Designing a minibinder against a Serratia Tsi6 domain-containing protein

A leucine sits in a loop just past the end of a helix in the target, a Tsi6 domain-containing protein from Serratia. It offers a hydrophobic surface beside a lysine and an arginine, while a nearby stretch carries acidic residues and threonines. All effects on binding described here, like the structures, are computed rather than measured.

Target sequence: MHKSTIYYLNEALLILKQRRTKLPNLPLYQSAINQIEYVKSILEGKENDKSKLHTMTLGAYASKEFDTTDPELAKHLSNVNYIVSQMASGLKVILPHEQDMEHINRQKRYKKK

Starting binder, 71 residues: QKSLMEVLLDFVDSGGADDDDKETTFRKFVEFAKRNGVRASLKLALKTARMLSGSLKNEDKLAEIYREVMQ

Here is the predicted structure of the unmutated complex.
Amino acid sequence: MHKSTIYYLNEALLILKQRRTKLPNLPLYQSAINQIEYVKSILEGKENDKSKLHTMTLGAYASKEFDTTDPELAKHLSNVNYIVSQMASGLKVILPHEQDMEHINRQKRYKKK
Amino acid sequence: QKSLMEVLLDFVDSGGADDDDKETTFRKFVEFAKRNGVRASLKLALKTARMLSGSLKNEDKLAEIYREVMQ
């Protein structure tokens, strides 16, 4: 399966919506959904105001709220946060599954210099 | 072995959270998790109870319930 930025966002949305259905009293699920839909709207060209990328809480949800209780969800949110933090910094996005190749490429650059 | 979230979702699917007050639901959940071989700490059990209820009251009472079930 081809993995893209939208793939990671949609995978997180899927599990978040499943959790919200079964655990409707925890507002964190809807908060995360709203944040990811905002990121999607930027990527789709429907939202031009990128300022909220700098104030997102998905990383804290992954590392502090769900890390031990729901590691599956925590991993999805961590992947999305990795993407979002690069978008917020204006970087070319490196996808979570591409990290090992970027490390290898960085090592090659150091050895040449 | 099932993760704590998997046990919680099974508990919800079985109707364990239906129609009971929060303390009874918490007791049932801790008993359910114990029967399924998941030994959650008090901290994790309380955190999971917040996921069920949205908020916690009487954490001291819930801690007493946890100790009763786990002794």

In the binder's first helix, M5, L8 and L9 gather around that leucine, target L23, and D13 forms a salt bridge with target K22. In its third helix, K47 and R50 pair with target D67 and E65, respectively, and M51 rests against target L26, F66 and T69. Each variant is made from and compared with the template, the best design so far.

What does the binder mutation L8K do? The variant ranks far lower. L8 lies against target L23 in the template, and with lysine there the binder has no reliable modelled placement. A charged side chain is probably a poor cover for this nonpolar surface.

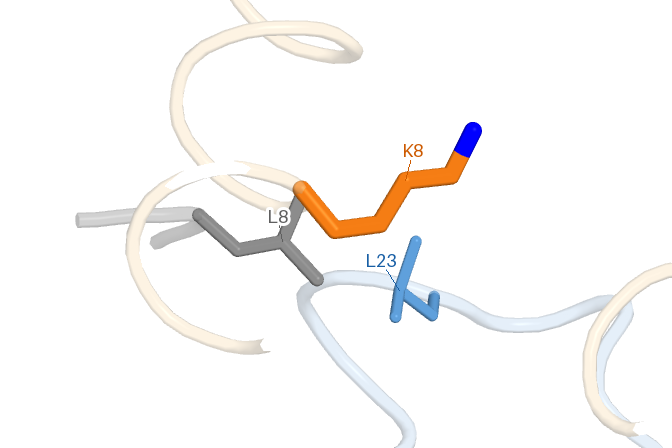
L8K beside target L23, with the old side chain in gray, the new one in orange and the target in blue. Throughout, dashed lines are the polar contacts of just the one model drawn; the description keeps to bonds found in a majority of the models.

How do L44I, R50I and L52V fare together in the third helix? Predicted affinity falls. Binder L44 only grazes target T68 and T69, R50 pairs with target E65, and the backbone of L52 hydrogen-bonds to target N25. The variant's position is uncertain. Isoleucine cannot keep the salt bridge, and all three new residues are beta-branched, which suits helices poorly, so either factor could contribute.

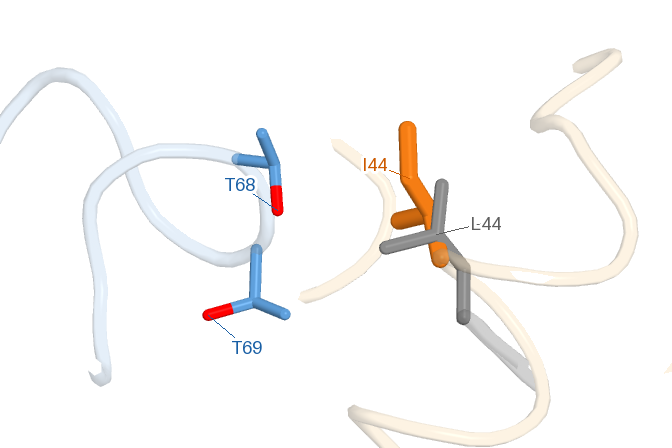
L44I with target T68 and T69.

What happens when the first helix takes M5L, L8V and L9H? The set is predicted to destabilize the complex greatly, and no dependable arrangement emerges. All three original residues touch target L23, with M5 also reaching target R19 and D70, and L9 target K22. Shorter side chains and a more polar histidine may fit this patch less closely.

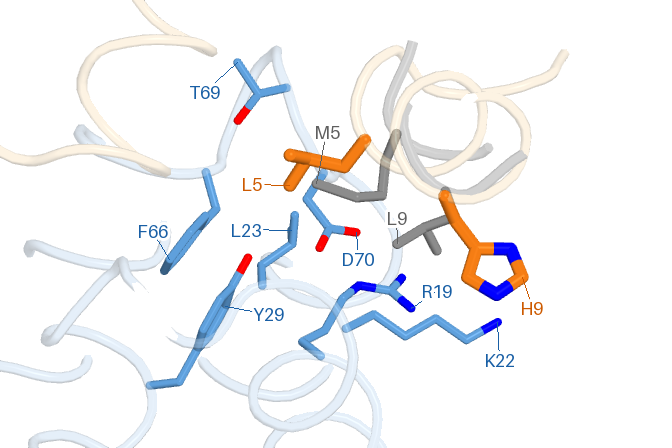
M5L and L9H laid onto the template's pose, with target R19, K22, L23, Y29, F66, T69 and D70.

Does Q71N, at the binder's C-terminus, make a difference? It ranks about the same, and the template is kept. Neither glutamine nor the shorter asparagine makes lasting contact with the target from this loop position.

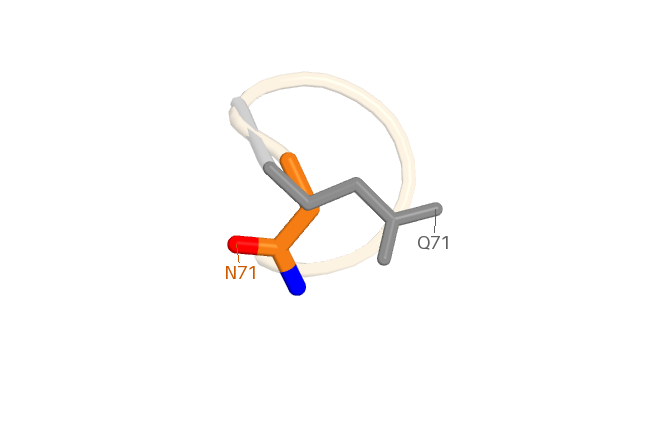
Q71N, with no target residue near enough to draw.

What about D13N in the first helix? Predicted affinity falls sharply. Asparagine is close to aspartate in size but lacks the negative charge that pairs with target K22, and the variant cannot be placed with confidence. This suggests that the charge matters in this template.

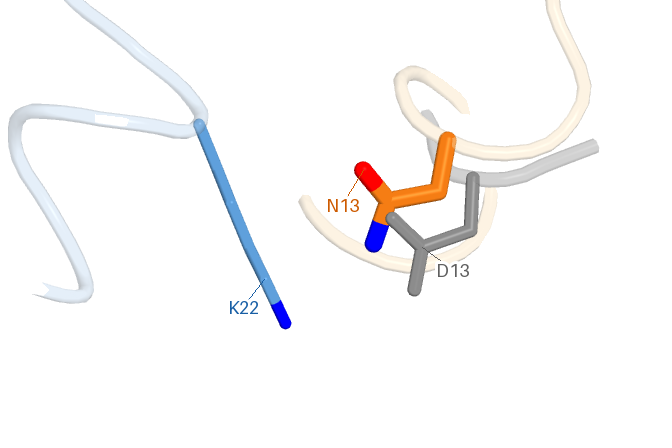
D13N with target K22.

How does the binder respond to M5R, K47D and M51Q? These mutations are expected to hurt badly, leaving the binding mode unresolved. Binder K47 normally pairs with target D67 and hydrogen-bonds to the backbone of target K64 and E65, so aspartate would bring negative charge to an acidic region. Replacing both methionines with polar residues may also spoil their packing, though the effects cannot be separated.

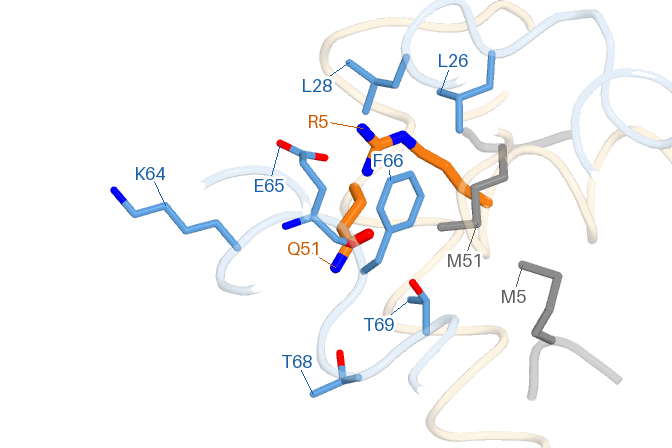
M51Q and M5R laid onto the template's pose, with target L26, L28, K64, E65, F66, T68 and T69.

Where do L4R, M5Y and L44Y leave the design? Predicted affinity is essentially unchanged, and the mutations are not carried forward. Binder L4 only brushes target T69, whereas R4 hydrogen-bonds to the backbone of target T68 and lies against T68 and P71. Binder Y5 keeps contact with target R19 and L23 but gives up D70 and the backbone bond to T69. Binder Y44 settles on target T69, and binder V12 on target L23.

Meanwhile, binder D13 loses its salt bridge to target K22, and binder K47 loses touch with target E65. Gains and losses appear to cancel, so that salt bridge may be dispensable when other contacts compensate.

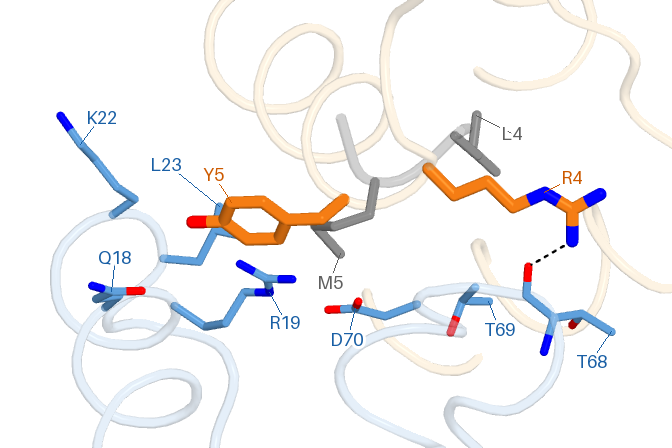
M5Y and L4R with target Q18, R19, K22, L23, T68, T69 and D70.

What comes of L8M, L9K and V12Q along the first helix? The variant ranks much lower, with no trustworthy bound structure. In the template, both leucines meet target L23, L9 also meets target K22, and V12 skims the same patch. The mutations make this face more polar and would put a lysine near target K22, where repulsion is plausible.

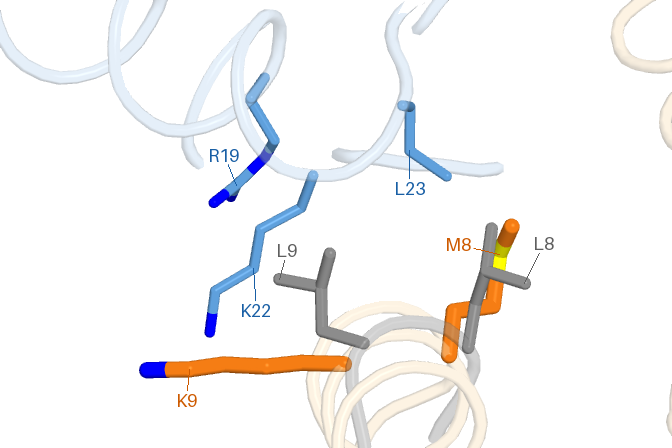
L9K and L8M laid onto the template's pose, with target R19, K22 and L23.

What is the effect of D20S, L42V and L44D? Predicted affinity rises sharply, and this variant becomes the template. Where binder L44 made only glancing contact, D44 hydrogen-bonds to target T68 and rests against T69. A short carboxylate is a natural partner for a threonine-bearing loop. Elsewhere, binder L9 gains contact with target R19 and binder R50 with target L26, while binder M51 leaves target T69.

Binder positions 20, in a loop, and 42, in the third helix, have no persistent target contact before or after. They could still act through the fold, so the gain belongs to the three mutations together.

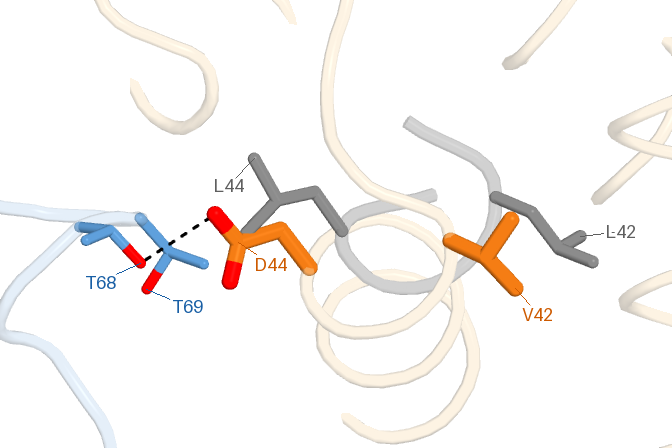
L44D and L42V with target T68 and T69.

What if the new template takes D44K? This mutation is predicted to destabilize the complex severely. Binder K44 touches target T68 and bonds to its backbone, but no longer rests on T69. Binder M5 loses target R19 and its backbone bond to T69, and binder R50 loses target L26. This single change shows that aspartate is favored over lysine here, perhaps because the long, positive side chain disturbs how the helices sit.

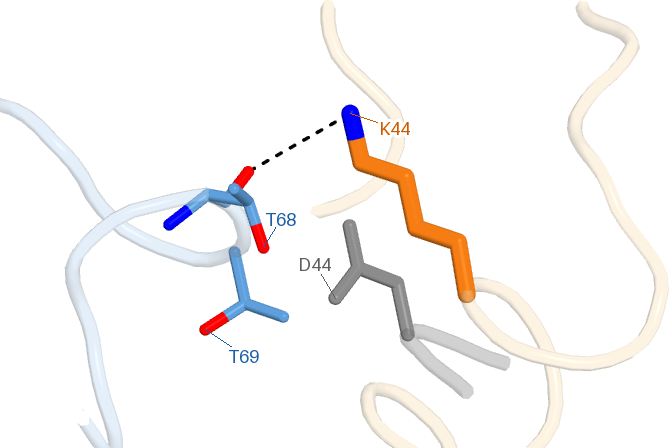
D44K with target T68 and T69.

How does a variant with L9V, D44L and R50P compare? It ranks far lower and finds no clear position on the target. Valine has less reach than binder L9, which spans target R19, K22 and L23, and leucine cannot reproduce the hydrogen bond from binder D44 to target T68. Proline removes the charge that pairs with target E65 and may also distort the third helix.

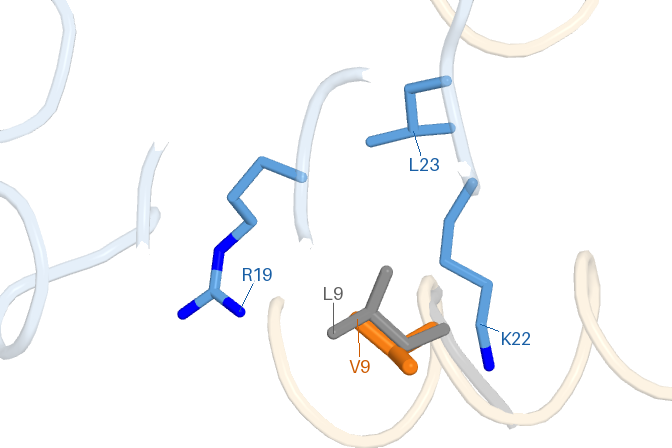
L9V laid onto the template's pose, with target R19, K22 and L23.

Do M5I, L9F and D13Y help or hurt? They are expected to hurt greatly, and the bound arrangement becomes uncertain. Tyrosine cannot form the salt bridge to target K22, while branched isoleucine and bulky phenylalanine may fit poorly where binder M5 and L9 meet target R19 and L23. Hydrophobic character alone seems insufficient on this helix.

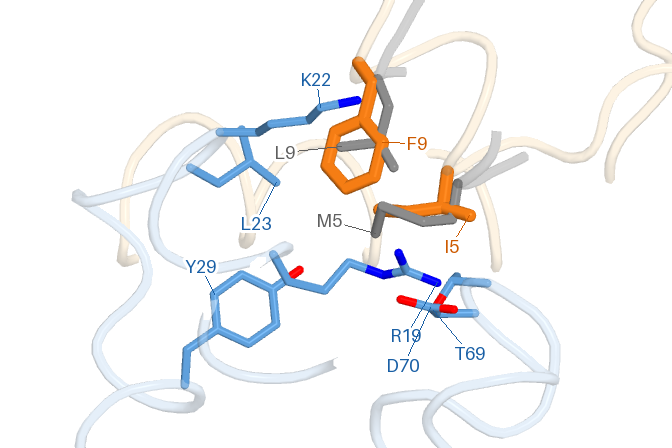
M5I and L9F with target R19, K22, L23, Y29, T69 and D70.

What follows from L8Y, L9K and V12L? Predicted affinity falls steeply, and no convincing complex is modelled. Lysine again replaces a binder leucine that lies near the positive target residues R19 and K22. The larger side chains at binder positions 8 and 12 might also crowd target L23.

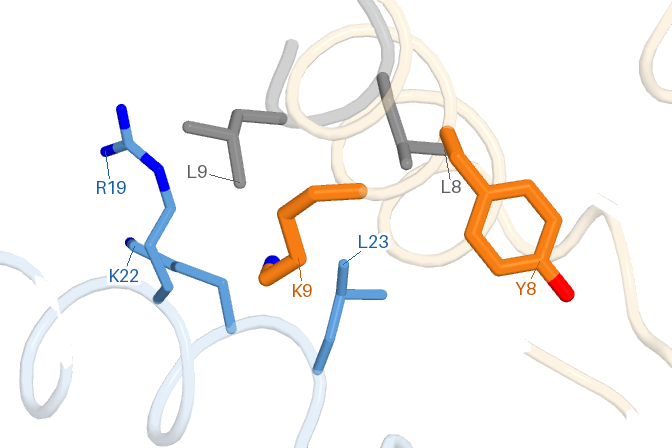
L9K and L8Y with target R19, K22 and L23.

How does the third helix take D44K, K47Y and R50F? The variant ranks much lower. The binder shifts on the target, K44 and Y47 make no stable contact, and F50 lies on target P27 instead of L26 and E65. Binder M51 also loses target F66. The aromatic rings probably cannot replace the positive side chains that held this helix against the acidic stretch, and D44K is already unfavorable alone.

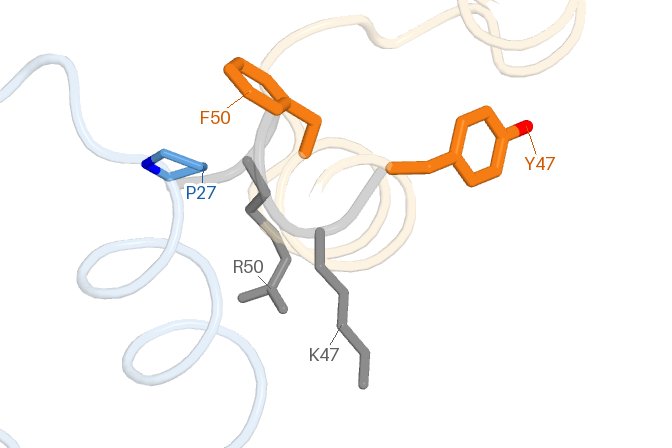
K47Y and R50F with target P27, the old binder laid onto the new pose.

What does D13E do in the first helix? It is predicted to destabilize the complex strongly, leaving the binder's placement in doubt. Glutamate keeps the charge that pairs with target K22 but is longer by a methylene group. Taken with D13N, this suggests that the position needs both the charge and the short reach of aspartate.

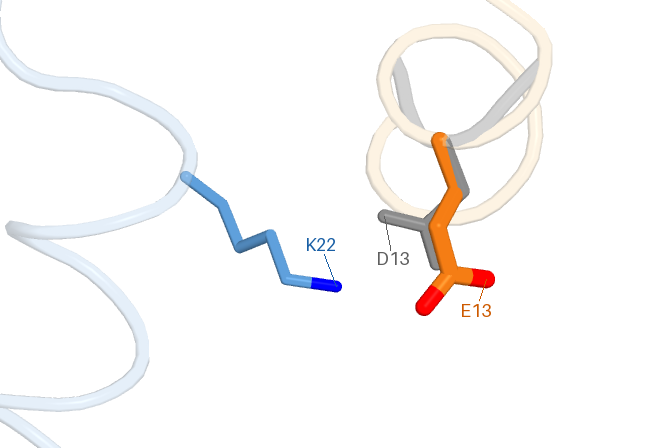
D13E laid onto the template's pose, with target K22.

What does S3T do in the loop before the first helix? The variant ranks higher and becomes the template. Binder S3 touches target P71, whereas T3 has no consistent target contact, and binder M5 loses its contact with target L23 and its backbone bond to T69. These contacts do not explain the improvement.

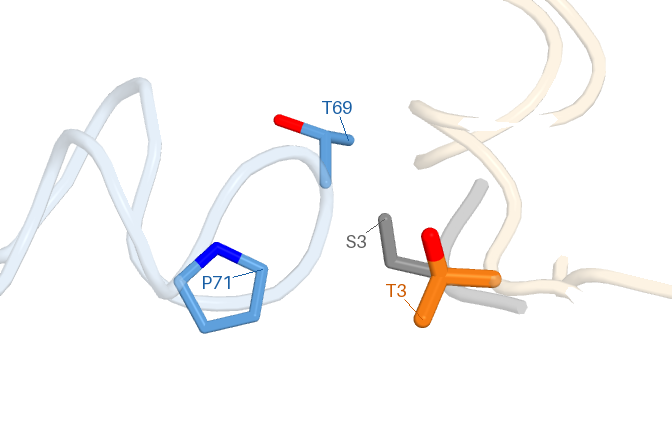
S3T with target T69 and P71.

How do L9K, R50Y and L52F fare on this template? Predicted affinity falls a long way, with no reliable binding geometry. Lysine replaces the leucine against target K22 and L23, and tyrosine gives up the salt bridge to target E65. Binder L52 bonds to target N25 through its backbone, which phenylalanine could also do, although its bulk might interfere.

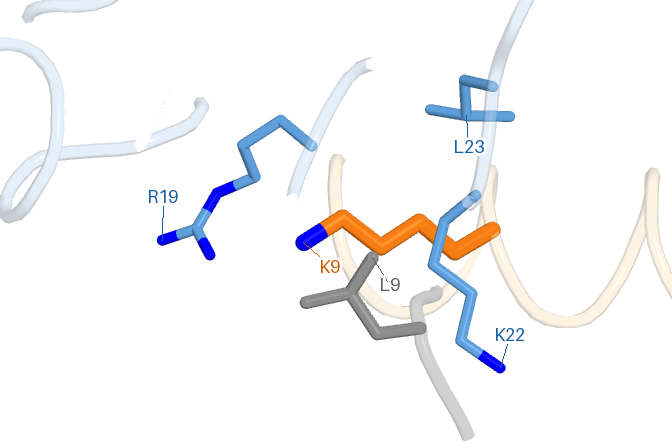
L9K with target R19, K22 and L23.

The best design overall carries S3T, D20S, L42V and L44D. It ranks far higher than the starting binder, and its interface is predicted with confidence.

Final sequence: QKTLMEVLLDFVDSGGADDSDKETTFRKFVEFAKRNGVRASVKDALKTARMLSGSLKNEDKLAEIYREVMQ

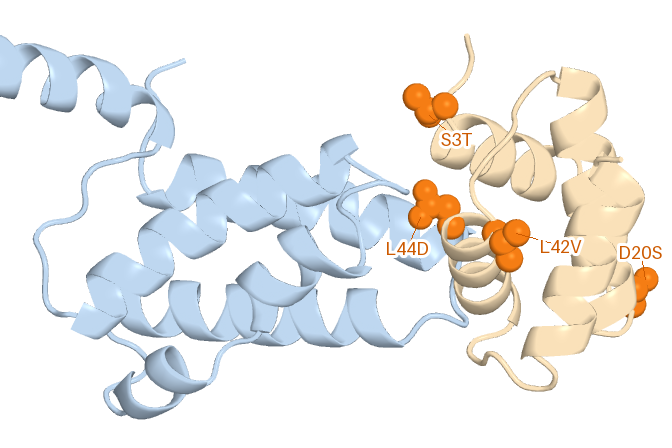
The whole final complex, with the target in pale blue, the binder in pale orange and the side chains that differ from the start as orange spheres.

On the binder's first helix, the predictions favor a nonpolar face with an acid at its edge: M5 against target R19 and D70, L8 and L9 over target L23, and V12 and D13 beside target K22. Position 13 prefers aspartate to either asparagine or glutamate. Lysine is best avoided at position 8, and probably at 9, although L9 is only ever changed alongside other residues.

On the third helix, they favor aspartate at 44 for target T68 and T69, and positive side chains at 47 and 50 for target D67 and E65. Binder M51 supplies a hydrophobic partner for target F66, and the backbone of binder L52 bonds to target N25. The predictions argue against lysine at 44 and, on the less direct evidence of combined mutations, against trading the charges at 47 and 50 for acidic, aromatic or helix-disrupting residues.